# Reading a minibinder's interface with VapC

The target is VapC, a bacterial ribonuclease that serves as the toxin in toxin–antitoxin systems.

Target sequence: MESILVDTSVWVDWFSRKNSHTRQINLLEDYLTEKFPVYTTAVVLQEVVQGVREDHTYLIVKDVLLNVPMLRLDPVEAAIGAADLYRSLRKKGVTIRKSNDCLIAHYAIFYDIPVLHNDADFDQIASHTALRIAV

Starting binder, a 78-residue helical miniprotein: GVIEEIEEYFKKLKEKFPEYEEELSEVEELLKEKIEKGELTEDDLGELANDLKIMLEAMSPDNIEKGIEILKDFLEKK

This is the structural model for those sequences.
């Protein structure tokens, strides 16, 4: 199975037991069970763990994500790449409201890894860029 | 129910991580004790079931011991 980058939206749904029968959750569970390649980024890590209220669950979720392989770029180069992506979309009439989505998309484009998401922003980015979507 | 889910998750965790069967059994017995004493709410049980599911589906031999310690510490403080 091809590598995937799992966006915050899918991690949050999975950790909170929400939307347990979506295509996105089923695919993530298959990847975790079969040990197919799953990636994260530092910004996805931050967005997921900051939303966990209970300390014991926070510690478990954080440890899980720290043991998921992390896509890495130089932070300054990633910021520029994300900004370039945002600006190019605006020139095409597309405004991505969540700035982090352009950063996550930039990682996915750079490494040529499809994104698993439940956030329409990524569908919009994909329709105008090389971003691939996992489901 | 939720207690049956928890029992099934412990069974599967012991099968997946047989090196940690004793530690998992220790946590399971502590959990059963807390349930019998009425020291866990329905919300607590739901959160524990979710924690166990996360551990089962997403942890490996490299980090499962840490997850077991986290749950044990939580239960001991209840």
């Amino acid at each position: 199975m091809e590598s995937i980058l799992v966006d915050t939206s899918v991690w949050v749904d999975w950790f909170s037991r929400k939307n347990s029968h979506t295509r996105q959750i089923n695919l993530l569970e298959d990847y975790l069970t079969e040990k197919f390649p799953v990636y994260t980024t530092a910004v996805v890590l931050q967005e997921v763990v900051q939303g966990v209220r209970e300390d014991h669950t926070y510690l478990i979720v954080k440890d899980v994500l720290l043991n998921v392989p992390m896509l890495r770029l130089d932070p300054v180069e990633a910021a520029i790449g994300a900004a370039d992506l945002y600006r190019s979309l605006r020139k095409k009439g597309v405004t991505i409201r969540k700035s982090n989505d352009c950063l996550i998309a930039h990682y996915a484009i750079f490494y040529d890894i499809p994104v698993l998401h439940n956030d329409a922003d990524f569908d919009q980015i994909a329709s105008h860029t090389a971003l691939r979507i996992a489901v | 129910g939720v207690i049956e889910e928890i029992e099934e998750y412990f069974k599967k965790l012991k099968e997946k991580f047989p090196e940690y069967e004793e530690e998992l059994s220790e946590v399971e017995e502590l959990l059963k004790e807390k349930i019998e004493k009425g020291e866990l709410t329905e919300d607590d049980l739901g959160e524990l079931a979710n924690d166990l599911k996360i551990m089962l589906e997403a942890m490996s031999p490299d980090n499962i011991e840490k997850g077991i310690e986290i749950l044990k510490d939580f239960l001991e403080k209840k």

The site is mostly helical. On the target, W14, F15, L32, L59, I60 and V64 supply a hydrophobic surface, bordered by polar and charged residues including R17, E29, H56, T57 and D63. The binder faces it mainly with its third and fourth helices.

All structures and binding effects here are computational predictions, not measurements. Each variant adds one mutation to the reference, meaning the best design so far.

## 1. D51P

With D51P, the complex is predicted to be far more loosely bound. The binder's D51, in helix 3, hydrogen-bonds to the target's H56 and T57 and rests against I60. Proline cannot make those side-chain bonds and tends to disrupt helices. Either could matter, but the variant has no reliable pose to inspect.

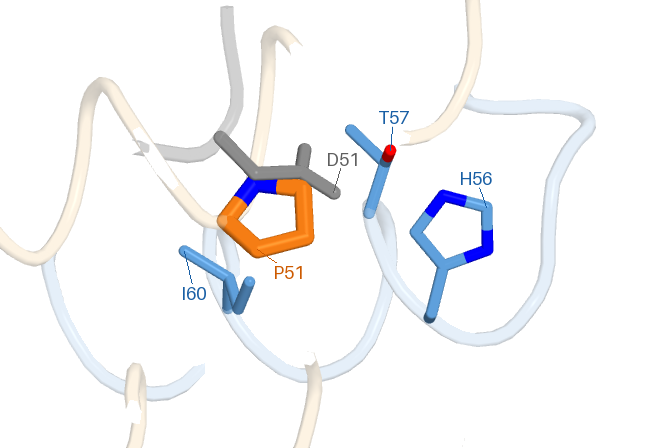
D51P laid onto the reference pose, with the old side chain gray, the new one orange, and target residues H56, T57 and I60 blue. Dashes in these pictures mark polar contacts in a single prediction; some don't hold up in repeat predictions, and the text doesn't count them.

## 2. E39K

The binder is altered by E39K, and its predicted grip stays about the same. Position 39 lies in a binder loop, where neither residue makes steady contact with VapC, which probably explains why reversing the charge matters so little.

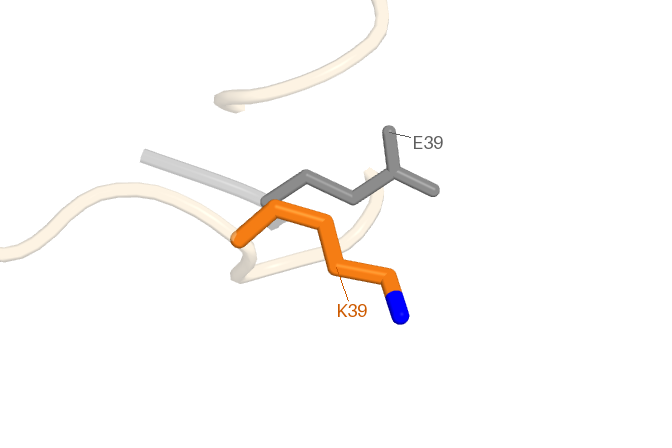
E39K, with no target residue near enough to draw.

## 3. D51E

After D51E, the binder is expected to show a large loss in affinity. Glutamate keeps the charge, the hydrogen bonds to the target's H56 and T57, and the contact with I60. However, binder E47 loses touch with target E54, and binder I54 with I60. The longer side chain may preserve its own bonds at the expense of nearby packing.

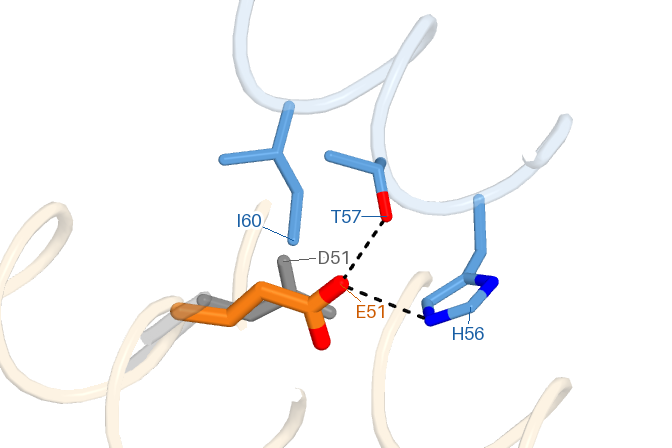
D51E beside the target's H56, T57 and I60.

## 4. F74W

With F74W, the modelled complex seems about as tightly bound. The binder's F74, in helix 4, leans on the target's H56, and tryptophan does the same while adding a hydrogen bond. Elsewhere, binder K53 trades its salt bridge with target E29 for a bond to the W14 backbone, and binder I54 loses contact with I60. The gains and losses may cancel.

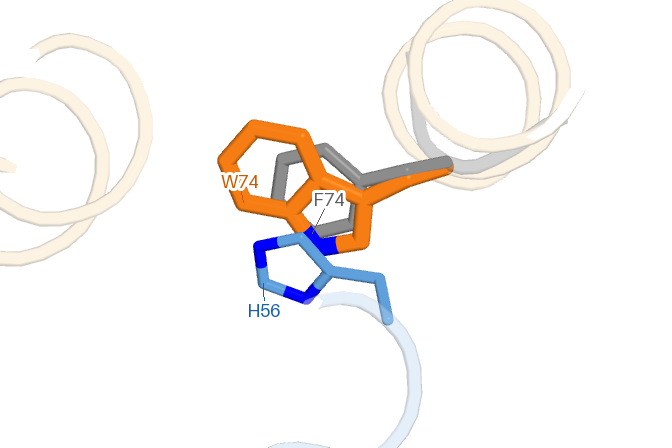
F74W next to the target's H56.

## 5. F74S

F74S loosens the binder's predicted grip. Serine still touches the target's H56, so the contacts alone do not explain the drop. A small hydroxyl side chain presumably covers less of the histidine than either aromatic ring does.

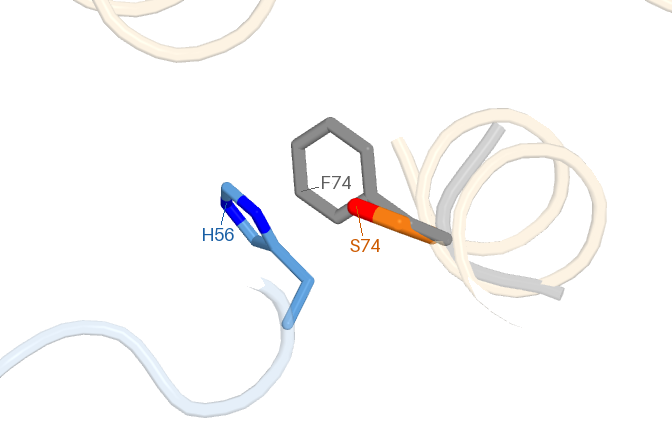
F74S next to the target's H56.

## 6. E57K

After E57K, the binder is predicted to gain affinity. Its E57, in helix 3, hydrogen-bonds to and lies against the target's W14, but sits near E29, another negative charge. Lysine gives up that hydrogen bond, stays against W14, and packs against E29 in a salt bridge. Turning repulsion into attraction is the likely benefit.

Meanwhile, binder K53 leaves E29 to bond with the target backbone at W14 and S16, and binder D43 pairs with target R17. The E57K design becomes the reference.

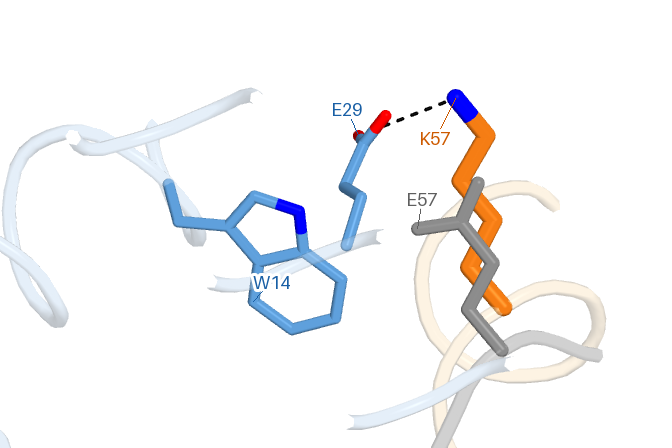
E57K with the target's W14 and E29.

## 7. D51T

With D51T, the complex is computed to be much more loosely bound. Threonine keeps the hydrogen bond to the target's H56 and the contact with I60, but loses the bond to T57. Binder E47 picks up T57 instead, while binder L71 loses I60. Together with the glutamate result, this suggests that both aspartate's carboxylate and its short reach matter.

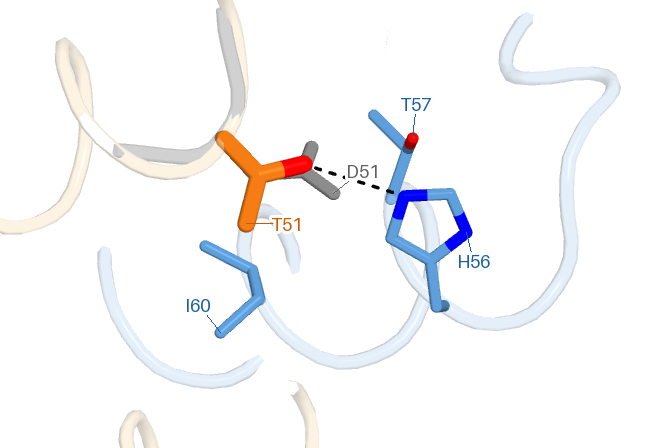
D51T beside the target's H56, T57 and I60.

## 8. F74S with K57 in place

The binder is again altered by F74S, now on the E57K reference, and its predicted grip is essentially unchanged. Serine still touches the target's H56. Binder K57 exchanges target E29 for the W14 backbone, and binder K53 shifts from that backbone to N19. These shifts do not clearly explain the milder result, but the ring's value seems to depend on the rest of the binder. F74 stays.

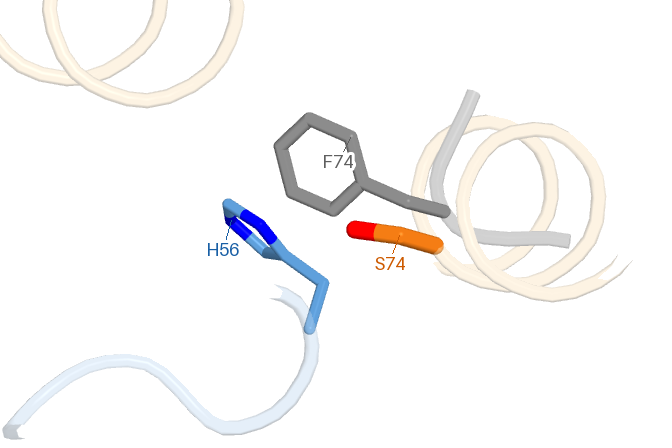
F74S beside the target's H56.

## 9. K53G

After K53G, predicted affinity is on a par with the reference. Glycine drops the bonds that K53, in binder helix 3, makes to the target backbone at W14 and S16.

Neighbors may compensate. Binder K57 bonds to the W14 backbone, though it packs less against E29, and binder N50 moves its backbone bond from F15 to R17. Binder E5 also replaces D43 as the salt-bridge partner of R17.

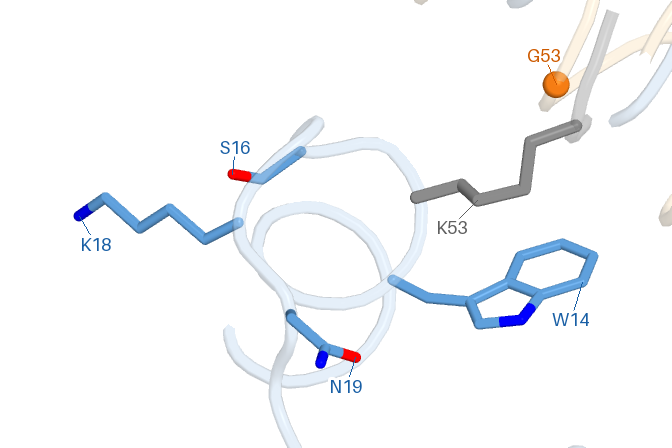
K53G with the target's W14, S16, K18 and N19.

## 10. A58L

With A58L, the modelled complex seems more loosely bound. The binder's A58, in helix 3, nestles against the target's W14 and V64. Leucine also reaches F15 and L32, but binder K57 stops packing against E29, among other shifts. Although the chemistry suits this hydrophobic patch, the extra bulk probably disturbs a close fit.

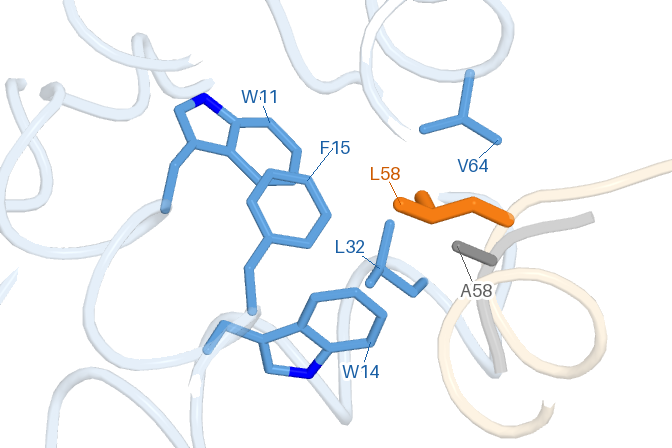
A58L among the target's W11, W14, F15, L32 and V64.

## 11. N63Y

N63Y greatly loosens the predicted grip. The binder's N63, in the loop before helix 4, hydrogen-bonds to the target's D63. Tyrosine loses that bond and lies against N67, while binder K57 again stops packing against E29. A bulky ring appears to be a poor substitute for a compact amide here.

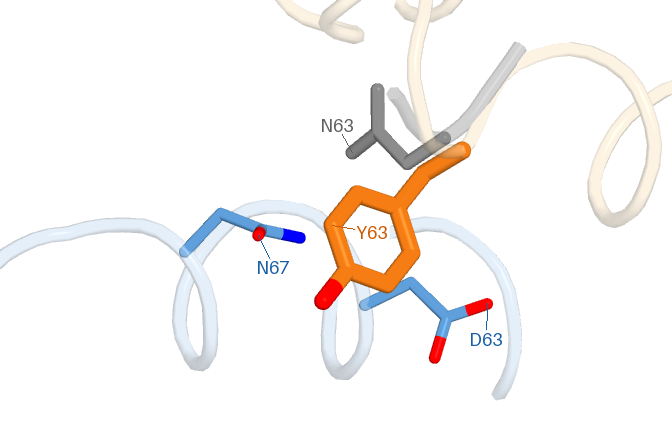
N63Y near the target's D63 and N67.

## 12. A58Y

After A58Y, the binder is expected to lose much of its affinity. No dependable pose emerges, so the new contacts are unknown. The space alanine occupies against the target's W14 and V64 is plausibly too small for tyrosine.

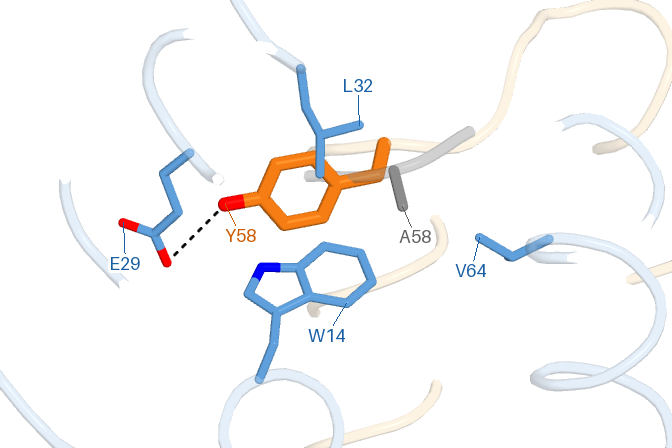
A58Y with the target's W14, E29, L32 and V64.

## 13. A58I

With A58I, the complex is predicted to be far more loosely bound. Isoleucine keeps the target's W14 and V64 and adds W11 and L32. Along binder helix 3, though, D51 loses its packing with T57, M55 with I60, and K57 with E29. A side chain branching so near the backbone may prop the helix away from the target.

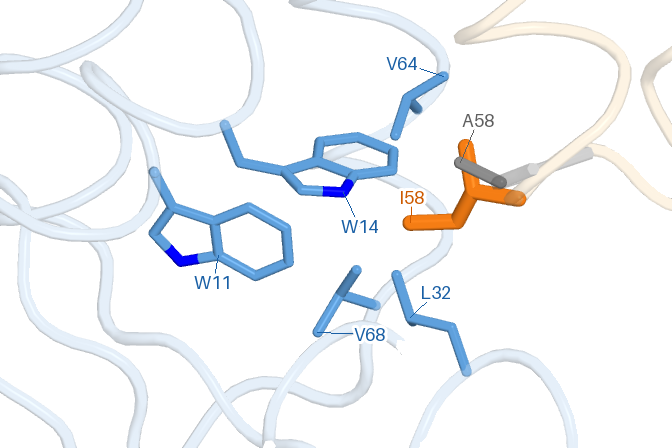
A58I among the target's W11, W14, L32, V64 and V68.

## 14. N63L

The binder is altered by N63L, which loosens its computed grip. Leucine is close to asparagine in size and touches the target's D63 and V64, but cannot hydrogen-bond to the aspartate. Tyrosine also loses that bond, which points to it as the useful feature.

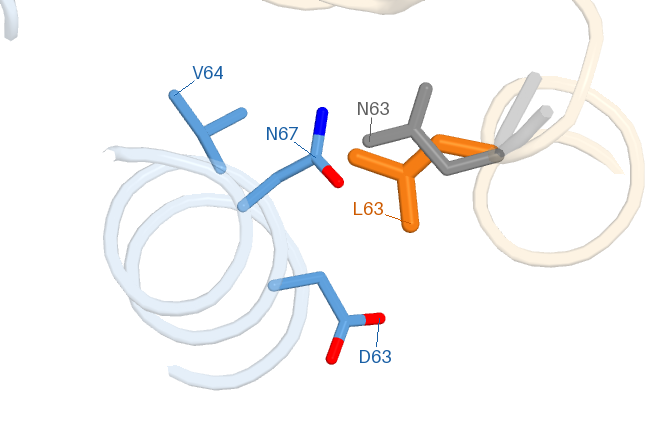
N63L near the target's D63, V64 and N67.

## 15. N50L

After N50L, the binder is predicted to lose affinity. Its N50, in helix 3, hydrogen-bonds to the target's F15 backbone. Leucine merely lies against F15, S16 and R17. Binder M59 gains contact with target D63, but binder D51 and L71 lose packing with T57 and I60, respectively. A polar partner seems to suit this stretch of backbone better.

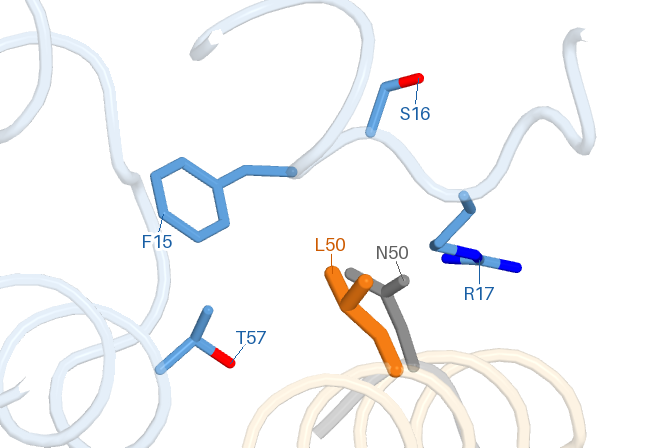
N50L with the target's F15, S16, R17 and T57.

## 16. I70L

With I70L, the modelled complex seems much more loosely bound. The binder's I70, in helix 4, fits against the target's H56, L59 and I60. Leucine loses H56, while binder M55 and L71 lose I60 and D51 stops packing against T57. The two residues are isomers, so shape is the likely cause.

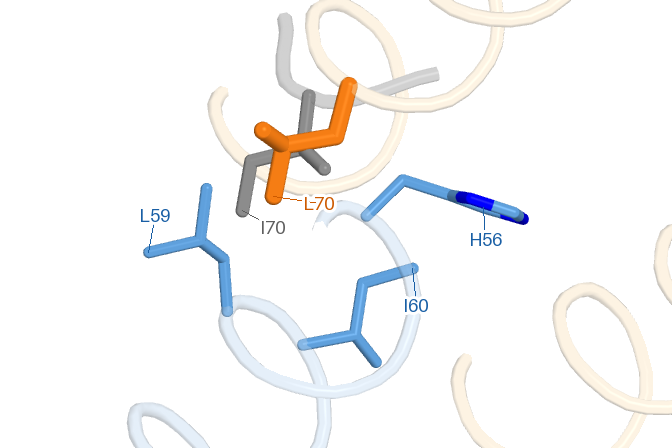
I70L against the target's H56, L59 and I60.

## 17. K53R

K53R tightens the predicted grip. Where lysine bonds to the target backbone at W14 and S16, arginine bonds at W14 and F15 and lies against R17 despite their like charges. Binder E5 takes over from D43 in pairing with R17.

That swap also accompanies K53G and A58L, so it is unlikely to explain the gain alone. More plausibly, arginine's flat guanidinium group fits this backbone in a way lysine cannot. K53R joins E57K in the reference.

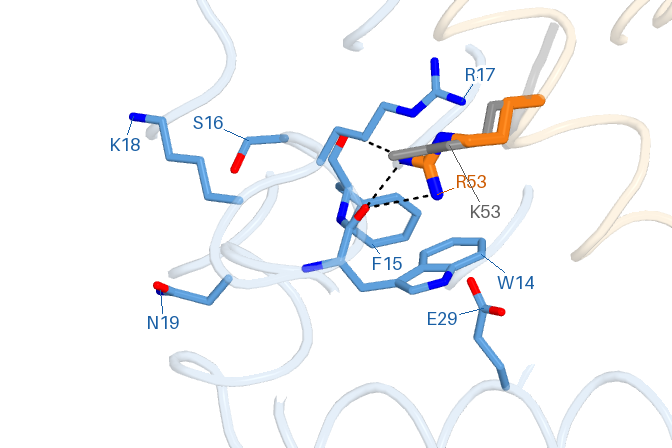
K53R with the target's W14, F15, S16, R17, K18, N19 and E29.

## 18. E5G

After E5G, predicted affinity is about level with the reference. Glycine removes the salt bridge between E5, in binder helix 1, and the target's R17. That pairing comes and goes across variants and probably contributes little. E5 stays.

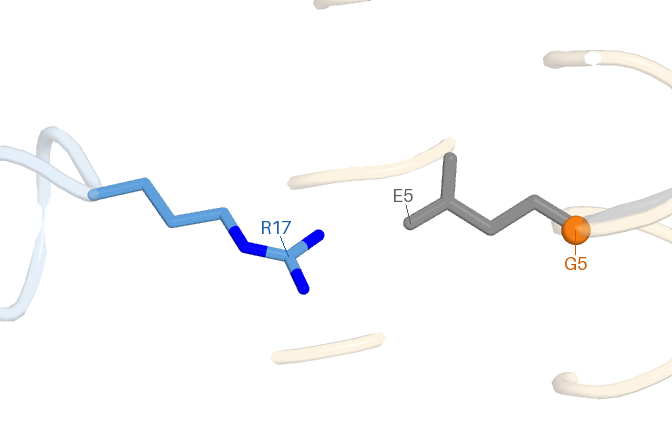
E5G near the target's R17.

## The final design

The best design carries E57K and K53R. It is predicted to bind far better than the start, and its interface is modelled with confidence.

Final sequence: GVIEEIEEYFKKLKEKFPEYEEELSEVEELLKEKIEKGELTEDDLGELANDLRIMLKAMSPDNIEKGIEILKDFLEKK

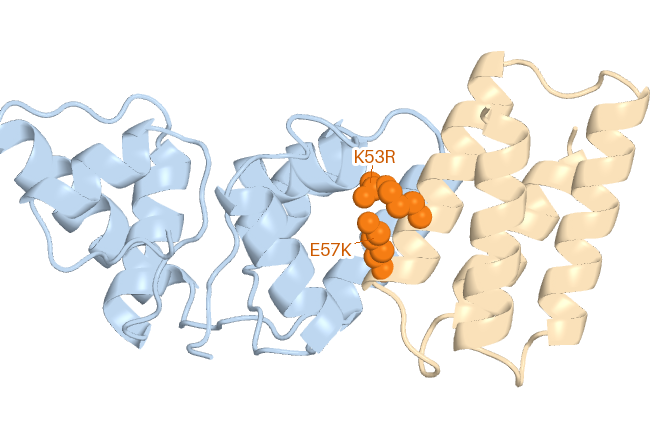
The final complex, with the target pale blue, the binder pale orange, and the changed side chains K57 and R53 as orange spheres.

## What VapC wants from a binder

The predictions favor a closely fitted hydrophobic center. That means a small alanine at binder position 58, against the target's W14 and V64, and isoleucine at 70, against H56, L59 and I60. Binder I54, M55, M59 and L71 complete this surface, though their individual importance is untested.

Around it, they favor specific polar partners: aspartate at binder position 51 for the target's H56 and T57, asparagine at 50 for the F15 backbone, and asparagine at 63 for D63. Predicted binding improves with lysine at 57, opposite the target's E29, and arginine at 53, along the W14–F15 backbone. Binder positions 5 and 39 tolerate the changes tried, while an aromatic ring at 74 helps in only one background.

The predictions argue against an acid facing E29, extra bulk at 58, hydrophobic replacements for the two asparagines, and even conservative swaps at 51 or 70. On this surface, they reward the shape and placement of a side chain more than how much of the target it touches.